The surface to picture is a broad, largely hydrophobic stretch of carbon monoxide dehydrogenase, where helices meet a set of strands. Our binder, a 79-residue minibinder, covers it with two helices.

Here is the target, possibly just one domain of the enzyme: MKLEYSGQENVQANPEKVWSFIQDPNKVASCLPDLKAVEFKDERNMVATVGVAVGPVRGSFKFNIELDPHPEENKVMVRIRGGGLGSAVDLTASADILGQDDQTTLLDWQGQATVSGPAATVGGRVLDAQAKRLIETVFANMSKKMSEV

And here is the starting design: SPEQEALKRFILSNQGFFREAMETADRLADEAAEEAAEEDGGEDEEELRRRYRFVLRILAALARIVFTIIFYYAIKSQQ

Folding the sequences together gives this model.
């Protein structure tokens, strides 16, 4: 099963305020049940563990995340490979980072994913539409939150 | 390294984003399951809701992680 998404977002965030926000331990300290751990393996590789509990289905997904920033080309690429509960995901995403001014940045992003196993059998016209809405909402909410710090 | 710790904290510090993303995933999954059950006329809506929530929660987690990483490098590129 292949999934493709893309979008463009104009983000208004103050880099100095965002940077101060993420370094303040009182603002970053919390525990989310679904995101259990994030650890670096090396400079470009992280592992994230995401918990899943929906009714009787319980378990975790482990994702290997490869960071590939290209600052000279104003681009960042990310690859995520992982799985859990018999399913596997291989995702690539990239973004072009286009400066507008000191307070705004245009992000032109795209992503592709291949899903295998039980999760790949879940689908349908209605679910696909909601998946697209979810991705757009997650990005929009994050963009809004960063503009408010 | 300090930069690695900053990115790790940025990913982990977004508990509000993560919770909001999971709540959005559940709402959209439930809406999709309800609509799909009506179209099929006999499919168990409760089972559809569980399956759809499972898939959309994973997608929300992945989307949040990817966008956090993209945002981090976008902000860093302006410094």
């Amino acid at each position: 099963m292949k999934l493709e998404y893309s979008g463009q977002e104009n983000v208004q965030a103050n880099p100095e305020k965002v940077w101060s926000f993420i370094q303040d331990p009182n603002k970053v300290a919390s525990c989310l049940p679904d995101l259990k751990a994030v650890e670096f393996k090396d400079e470009r590789n992280m592992v994230a563990t995401v918990g899943v509990a929906v009714g009787p289905v319980r378990g975790s997904f482990k994702f290997n995340i490869e960071l590939d920033p290209h600052p000279e080309e104003n681009k960042v690429m990310v690859r995520i490979r992982g799985g859990g509960l018999g399913s596997a995901v291989d995702l690539t995403a990239s973004a072009d980072i286009l400066g507008q001014d000191d307070q705004t940045t245009l992000l032109d992003w795209q992503g592709q994913a291949t899903v295998s196993g039980p999760a790949a059998t879940v689908g349908g016209r209605v679910l696909d539409a909601q998946a697209k809405r979810l991705i757009e909402t997650v990005f929009a909410n994050m963009s809004k939150k960063m503009s408010e710090v | 390294s300090p930069e690695q710790e900053a990115l790790k904290r940025f990913i982990l510090s977004n508990q509000g984003f993560f919770r909001e993303a999971m709540e959005t995933a559940d709402r959209l999954a439930d809406e999709a399951a309800e609509e799909a059950a009506e179209e099929d006329g006999g499919e168990d809506e409760e089972e559809l809701r569980r399956r759809y929530r499972f898939v959309l929660r994973i997608l929300a987690a992945l989307a949040r992680i990817v966008f956090t990483i993209i945002f981090y490098y976008a902000i860093k590129s302006q410094q």

Every structure and every shift in binding that I describe is the judgment of a computational model, and none is measured. A script picks the substitutions, always in the binder, and each trial is compared with the current lead, which to begin with is the starting design.

We begin with R9->Y and F67->L, which in silico should lower affinity for the target. On the binder's second helix, F67 lies against target W109, I135, V138 and F139, and leucine reaches only the last two. On the first helix, tyrosine settles against target Q23, which arginine only grazed. I suspect the smaller side chain at 67 underfills a hydrophobic site, though the substitutions come together.

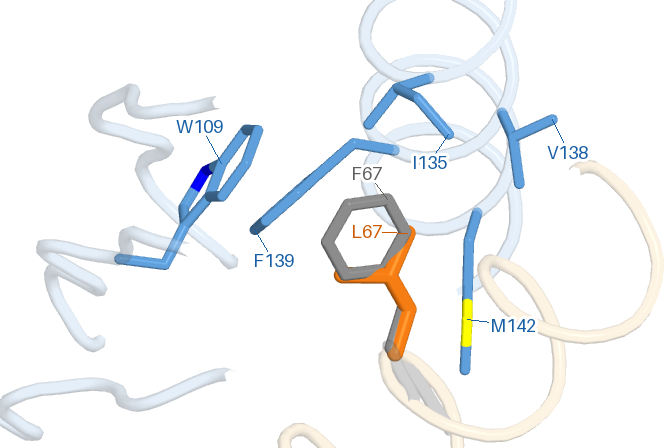
F67->L beside target W109, I135, V138 and F139, with the old side chain gray, the new one orange and target residues blue. Dashes in these pictures mark polar contacts in a single prediction; some don't hold up in repeat predictions, and the text doesn't count them.

After M22->I and R64->K, the predicted affinity is about the same. Position 22 merely brushes target D34 with either side chain. Lysine keeps the positive charge at 64 but loosens the contact with target V138. These are conservative changes at modest contacts, and we keep the current lead.

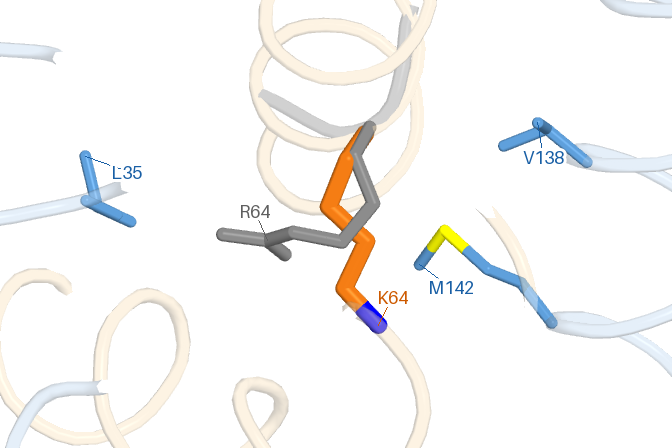
R64->K near target L35, V138 and M142.

Introducing L56->G and I69->V is expected to lower binding. Binder L56 rests on target L127, A131 and L134, and glycine gives up all of that. Valine at 69 holds target L67 and V78 but lets go of M46. Both remove hydrophobic bulk, and glycine also tends to destabilize helices, so either could be responsible.

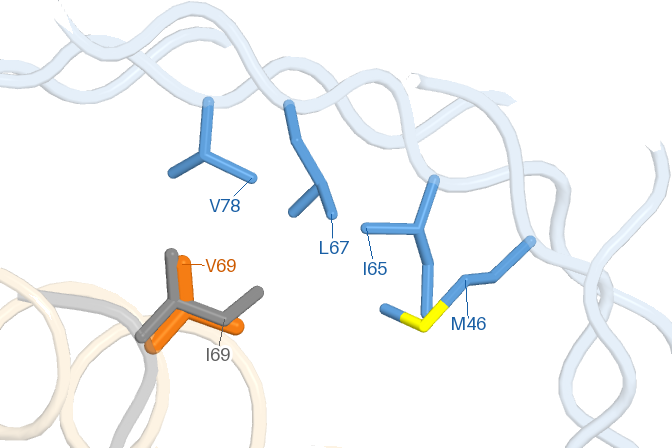
I69->V among target M46, I65, L67 and V78.

The way I read the prediction, F18->E with L56->T is a non-event for binding. Glutamate leaves target L32, D34 and L35 for P33, and threonine only skims target L127 and L134. With so much packing gone you might expect a penalty, and the contacts don't really explain its absence. The current lead stays.

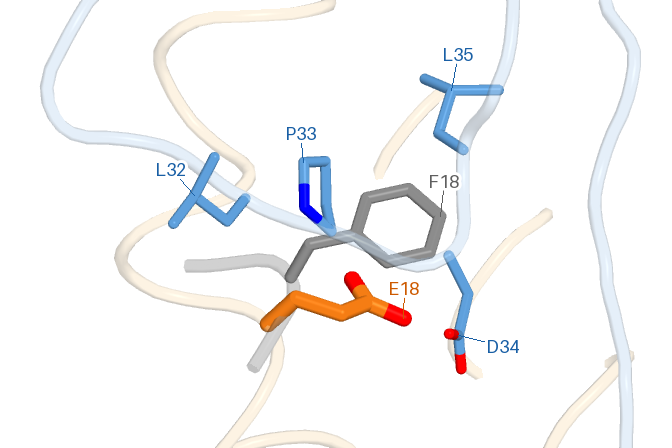
F18->E beside target L32, P33, D34 and L35.

The pair E39->R and L56->Q probably impairs binding, according to the model. Position 39 hardly reaches target V126 with either charge. Glutamine at 56 keeps target L127 but loses A131 and L134. A polar amide may suit this greasy spot poorly, but threonine is tolerated with even less contact, so lost packing cannot be the whole story.

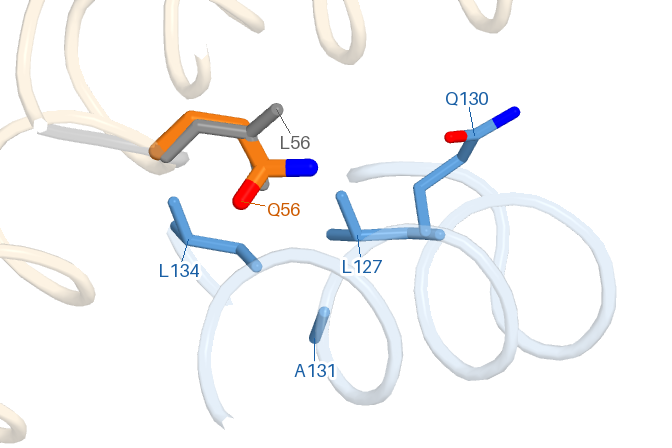
L56->Q near target L127, Q130, A131 and L134.

In silico, R50->V and I65->R should leave affinity about where it is. Valine at 50 keeps target V54 and adds V57. Binder I65 sits loosely near target A48, V50, I65 and I80, and arginine lies just as loosely toward A37, V38 and A48. Perhaps there is little grip here to lose. Neither substitution is kept.

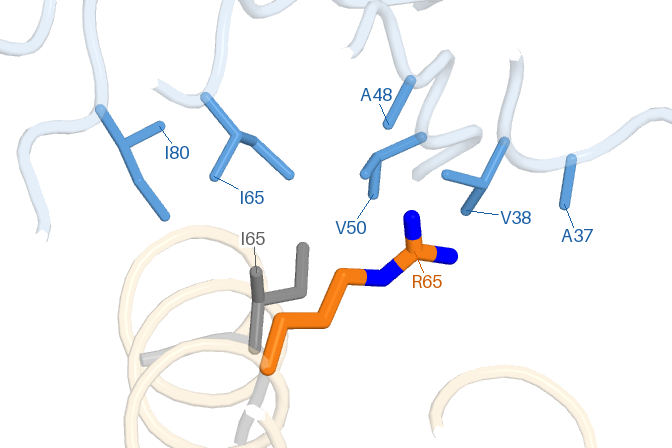
I65->R near target A37, V38, A48, V50, I65 and I80.

After K8->E and I65->L, the computed affinity is again essentially unchanged. Reversing the charge at 8 breaks a salt bridge to target E39, and the glutamate hydrogen bonds to the backbone of target F40 instead. Leucine at 65 makes firmer contact with target A48 and I65. A loss and a gain may be cancelling, and the current lead stands.

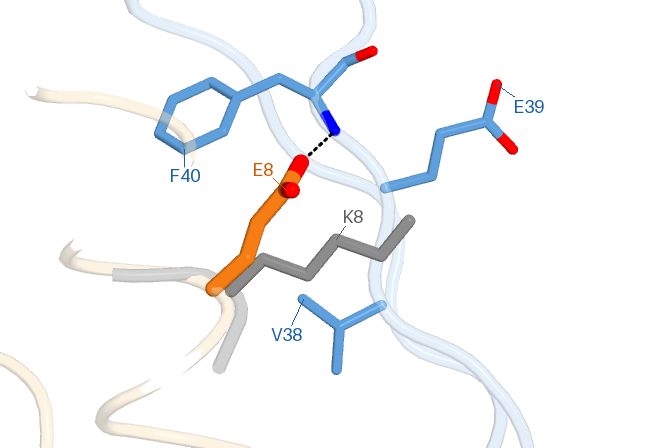
K8->E beside target V38, E39 and F40.

Introducing Q4->P with I65->L is predicted to raise binding. Proline, which is readily tolerated near the start of a helix, gives up a hydrogen bond to the backbone of target D42, stays on F40 and adds E43. Leucine again nestles against target A48 and I65. Since the previous trial has the same leucine, the difference could come from gaining P4 or from sparing K8. Both substitutions enter the current lead.

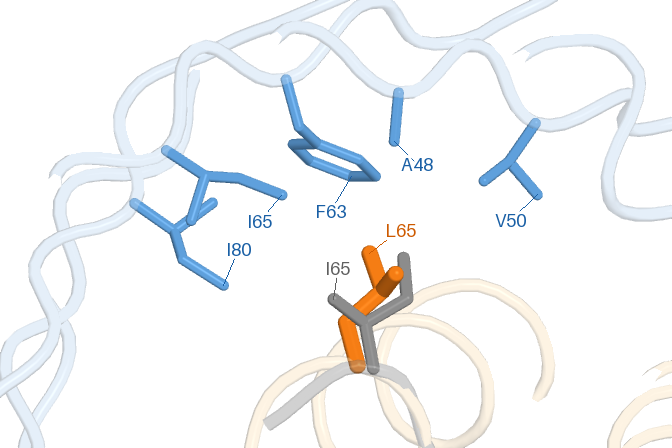
I65->L among target A48, V50, F63, I65 and I80.

As I see the computed result, A32->Y with Q79->Y is a loss for binding. Tyrosine at 32 keeps target V126, L127 and Q130 and hydrogen bonds to the backbone of G123. At the binder's tail, Y79 extends from target W19 to P15 and E16. Both gain contacts, yet binder L28 and E31 lose their hydrogen bonds to target Q130. Possibly a ring in place of alanine crowds that end of the helix.

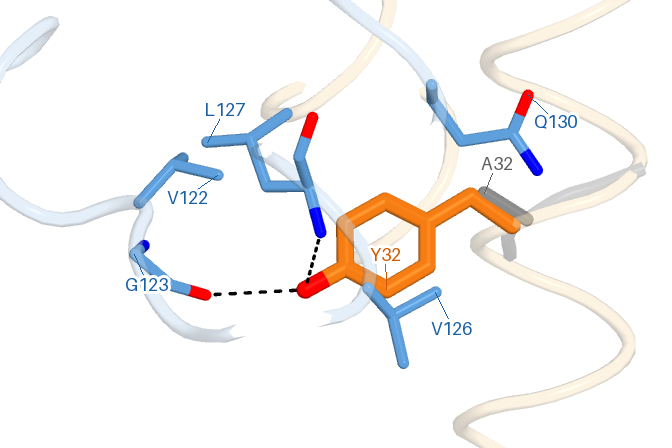
A32->Y beside target G123, V126, L127 and Q130.

Together, F17->L and R51->K probably improve binding, the model suggests. In the current lead, F17 leans only on target K145, whereas leucine also reaches N141 and M142. Position 51 stays on target V122 either way. The branched side chain may fit better against this target helix, although I can't separate it from the lysine. We carry both forward.

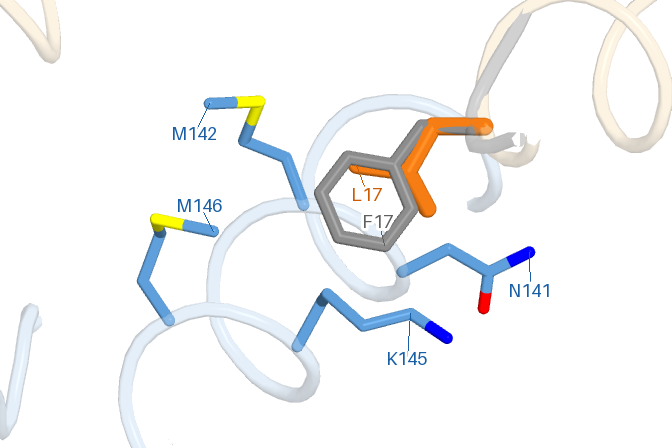
F17->L against target N141, M142, K145 and M146.

In silico, R9->V and Y73->M should weaken affinity. Valine at 9 trades target Q23 and V28 for I22. Methionine at 73 keeps target V76 but trades P69 for L67, giving up the kind of ring-against-proline contact that proteins often favor. That may be the cost, but both trials replacing R9 have also fared worse.

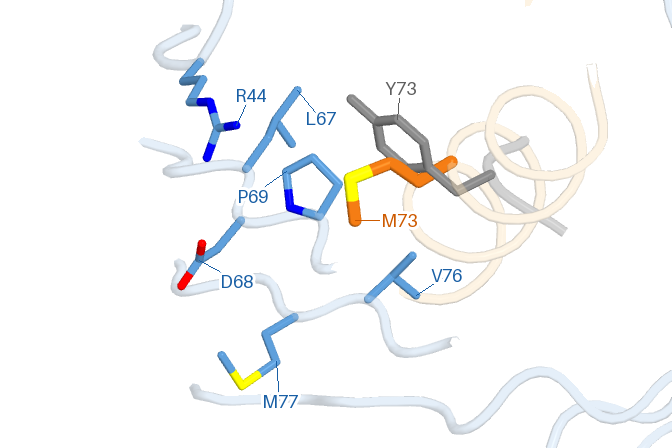
Y73->M near target L67, P69 and V76.

After L62->M and Y72->R, the predicted affinity is far lower. Methionine at 62 retains target F63, V89 and L91 but loses I80. Binder Y72 lies against target W19 and I22, while arginine finds no stable partner at all. Exchanging an aromatic ring for a charge beside hydrophobic residues looks the likelier cause, though the methionine may contribute.

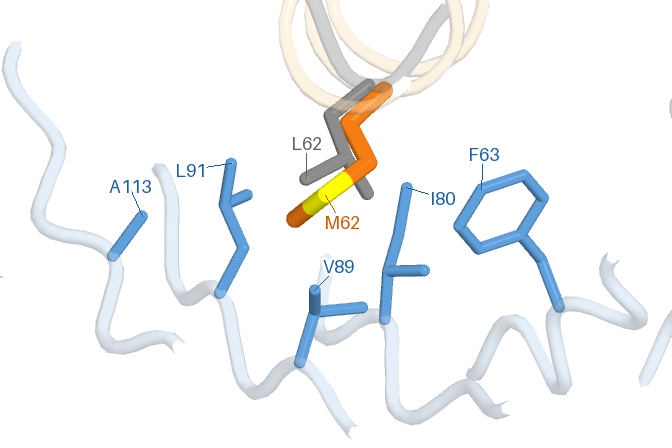
L62->M among target F63, I80, V89 and L91.

Introducing R57->T and A60->L is expected to reduce binding. Position 57 shifts from a faint contact with target A53 to faint ones with V52 and V54. Leucine at 60 meets target L134, just as alanine does, so its bulk finds no new partner. Crowding is conceivable, and threonine is a poorer helix former than arginine, but the contacts don't settle it.

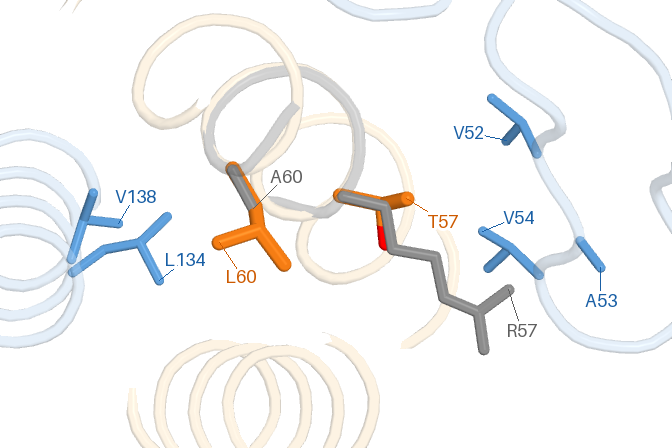
R57->T and A60->L near target V52, A53, V54, L134 and V138.

My reading of the model is that L28->Q with F54->W is a loss for binding. Glutamine at 28 stays against target Q130, R133 and L134, with a hydrogen bond to the L134 backbone replacing the one to Q130. Tryptophan at 54 keeps target V54, L85 and A119 but loses V52 and F61. The larger ring touches less, so it may fit this hydrophobic cluster less well than phenylalanine.

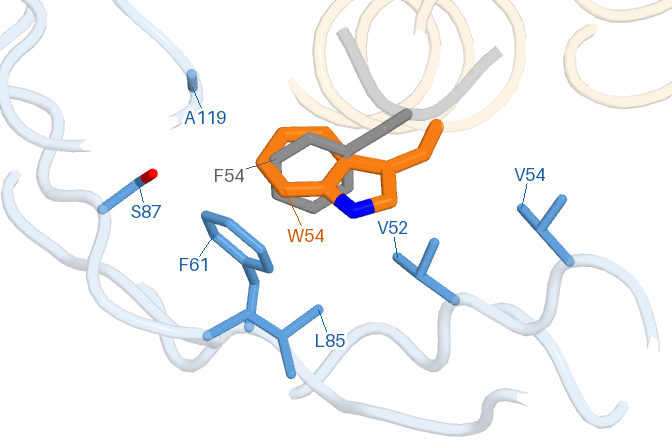
F54->W among target V52, V54, F61, L85 and A119.

The combination of T68->N and I70->Y probably improves binding, going by the prediction. Position 68 remains on target M142. Tyrosine at 70 keeps isoleucine's contacts with target V76, A95 and L107, adds S94 and W109, and hydrogen bonds to the backbones of S94 and Q110. A ring tipped with a hydroxyl can serve both the greasy and the polar parts of these strands, but it arrives together with the asparagine. Both join the current lead.

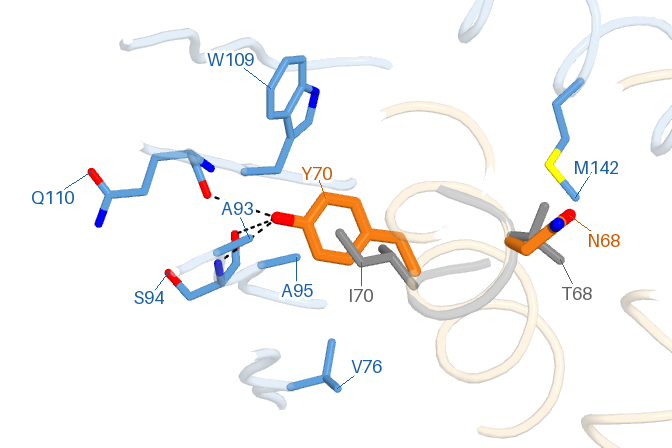
I70->Y and T68->N with target V76, S94, A95, W109, Q110 and M142.

In silico, R64->A and Y70->I should not appreciably alter affinity. Alanine drops a hydrogen bond to the backbone of target V138, and isoleucine retreats to target A95 and L107, without tyrosine's hydrogen bonds. So the tyrosine's extra contacts may not explain the preceding gain. N68 could matter more than it appears to, or A64 could be compensating. The current lead keeps R64 and Y70.

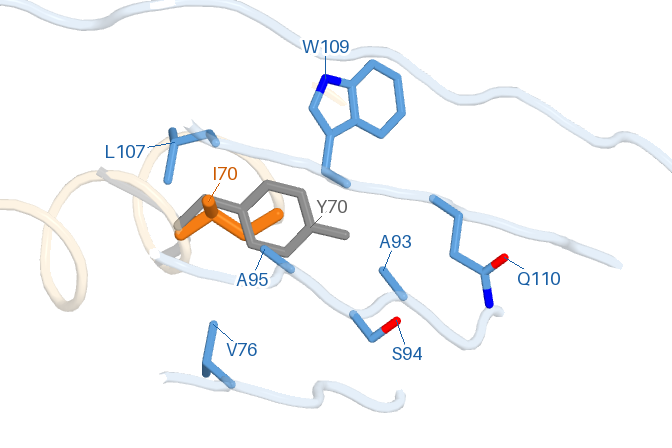
Y70->I beside target V76, S94, A95, L107, W109 and Q110.

After E20->D and F54->S, the modelled affinity is lower. Glutamate at 20 only grazes target N141, and aspartate forms a salt bridge with target K145. But serine at 54 abandons target F61, L85, S87 and A119, and scarcely reaches V54. I infer that the salt bridge cannot make up for the missing ring. With tryptophan also appearing in a weaker design, phenylalanine looks well matched here.

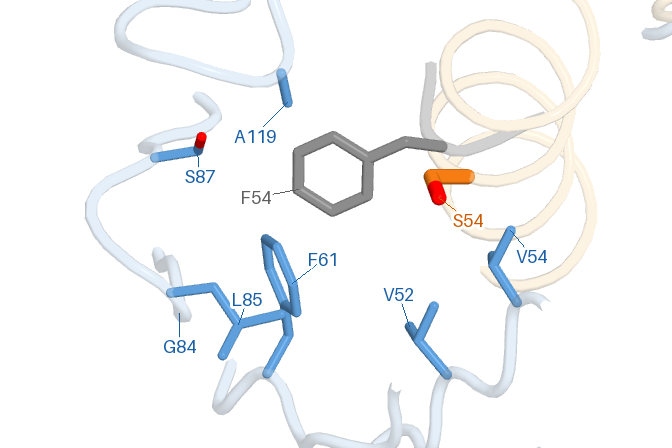
F54->S near target V54, F61, L85, S87 and A119.

That leaves the current lead as our best design, carrying Q4->P, F17->L, R51->K, I65->L, T68->N and I70->Y. It is predicted to bind far better than the start, with a confidently modelled interface.

Its sequence is: SPEPEALKRFILSNQGLFREAMETADRLADEAAEEAAEEDGGEDEEELRRKYRFVLRILAALARLVFNIYFYYAIKSQQ

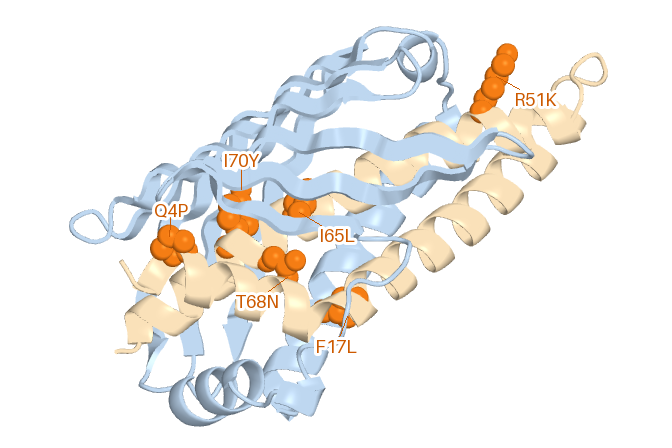
The whole final complex, with the target pale blue, the binder pale orange and side chains that differ from the start as orange spheres.

So what does this target want? Bearing in mind that every substitution came with a partner, the predictions favor well-fitted hydrophobic side chains along the binder's second helix. That means phenylalanine at 54 against target F61 and L85, leucine at 62 against target F63, I80, V89 and L91, and phenylalanine at 67 against target W109 and F139. It also means isoleucine at 69 by target L67 and V78, tyrosine at 72 on target W19, and tyrosine at 73 on target P69. Leucine is a sound choice at 56 and 65, though threonine and arginine respectively are tolerated. Position 70 takes tyrosine or isoleucine, with asparagine at 68 in both cases.

On the binder's first helix, the predictions favor proline at 4 by target F40, leucine at 17 along target N141, M142 and K145, and keeping K8, R9 and the hydrogen bonds to target Q130. Positions 18, 22, 50 and 64 appear forgiving.

They argue against a charge at 72, shrinking the rings at 54 and 67, glycine or glutamine at 56, and extra bulk at 32, 54 or 60. Above all, they favor fit over added contacts, since a new hydrogen bond or salt bridge turns up repeatedly in designs predicted to bind less well.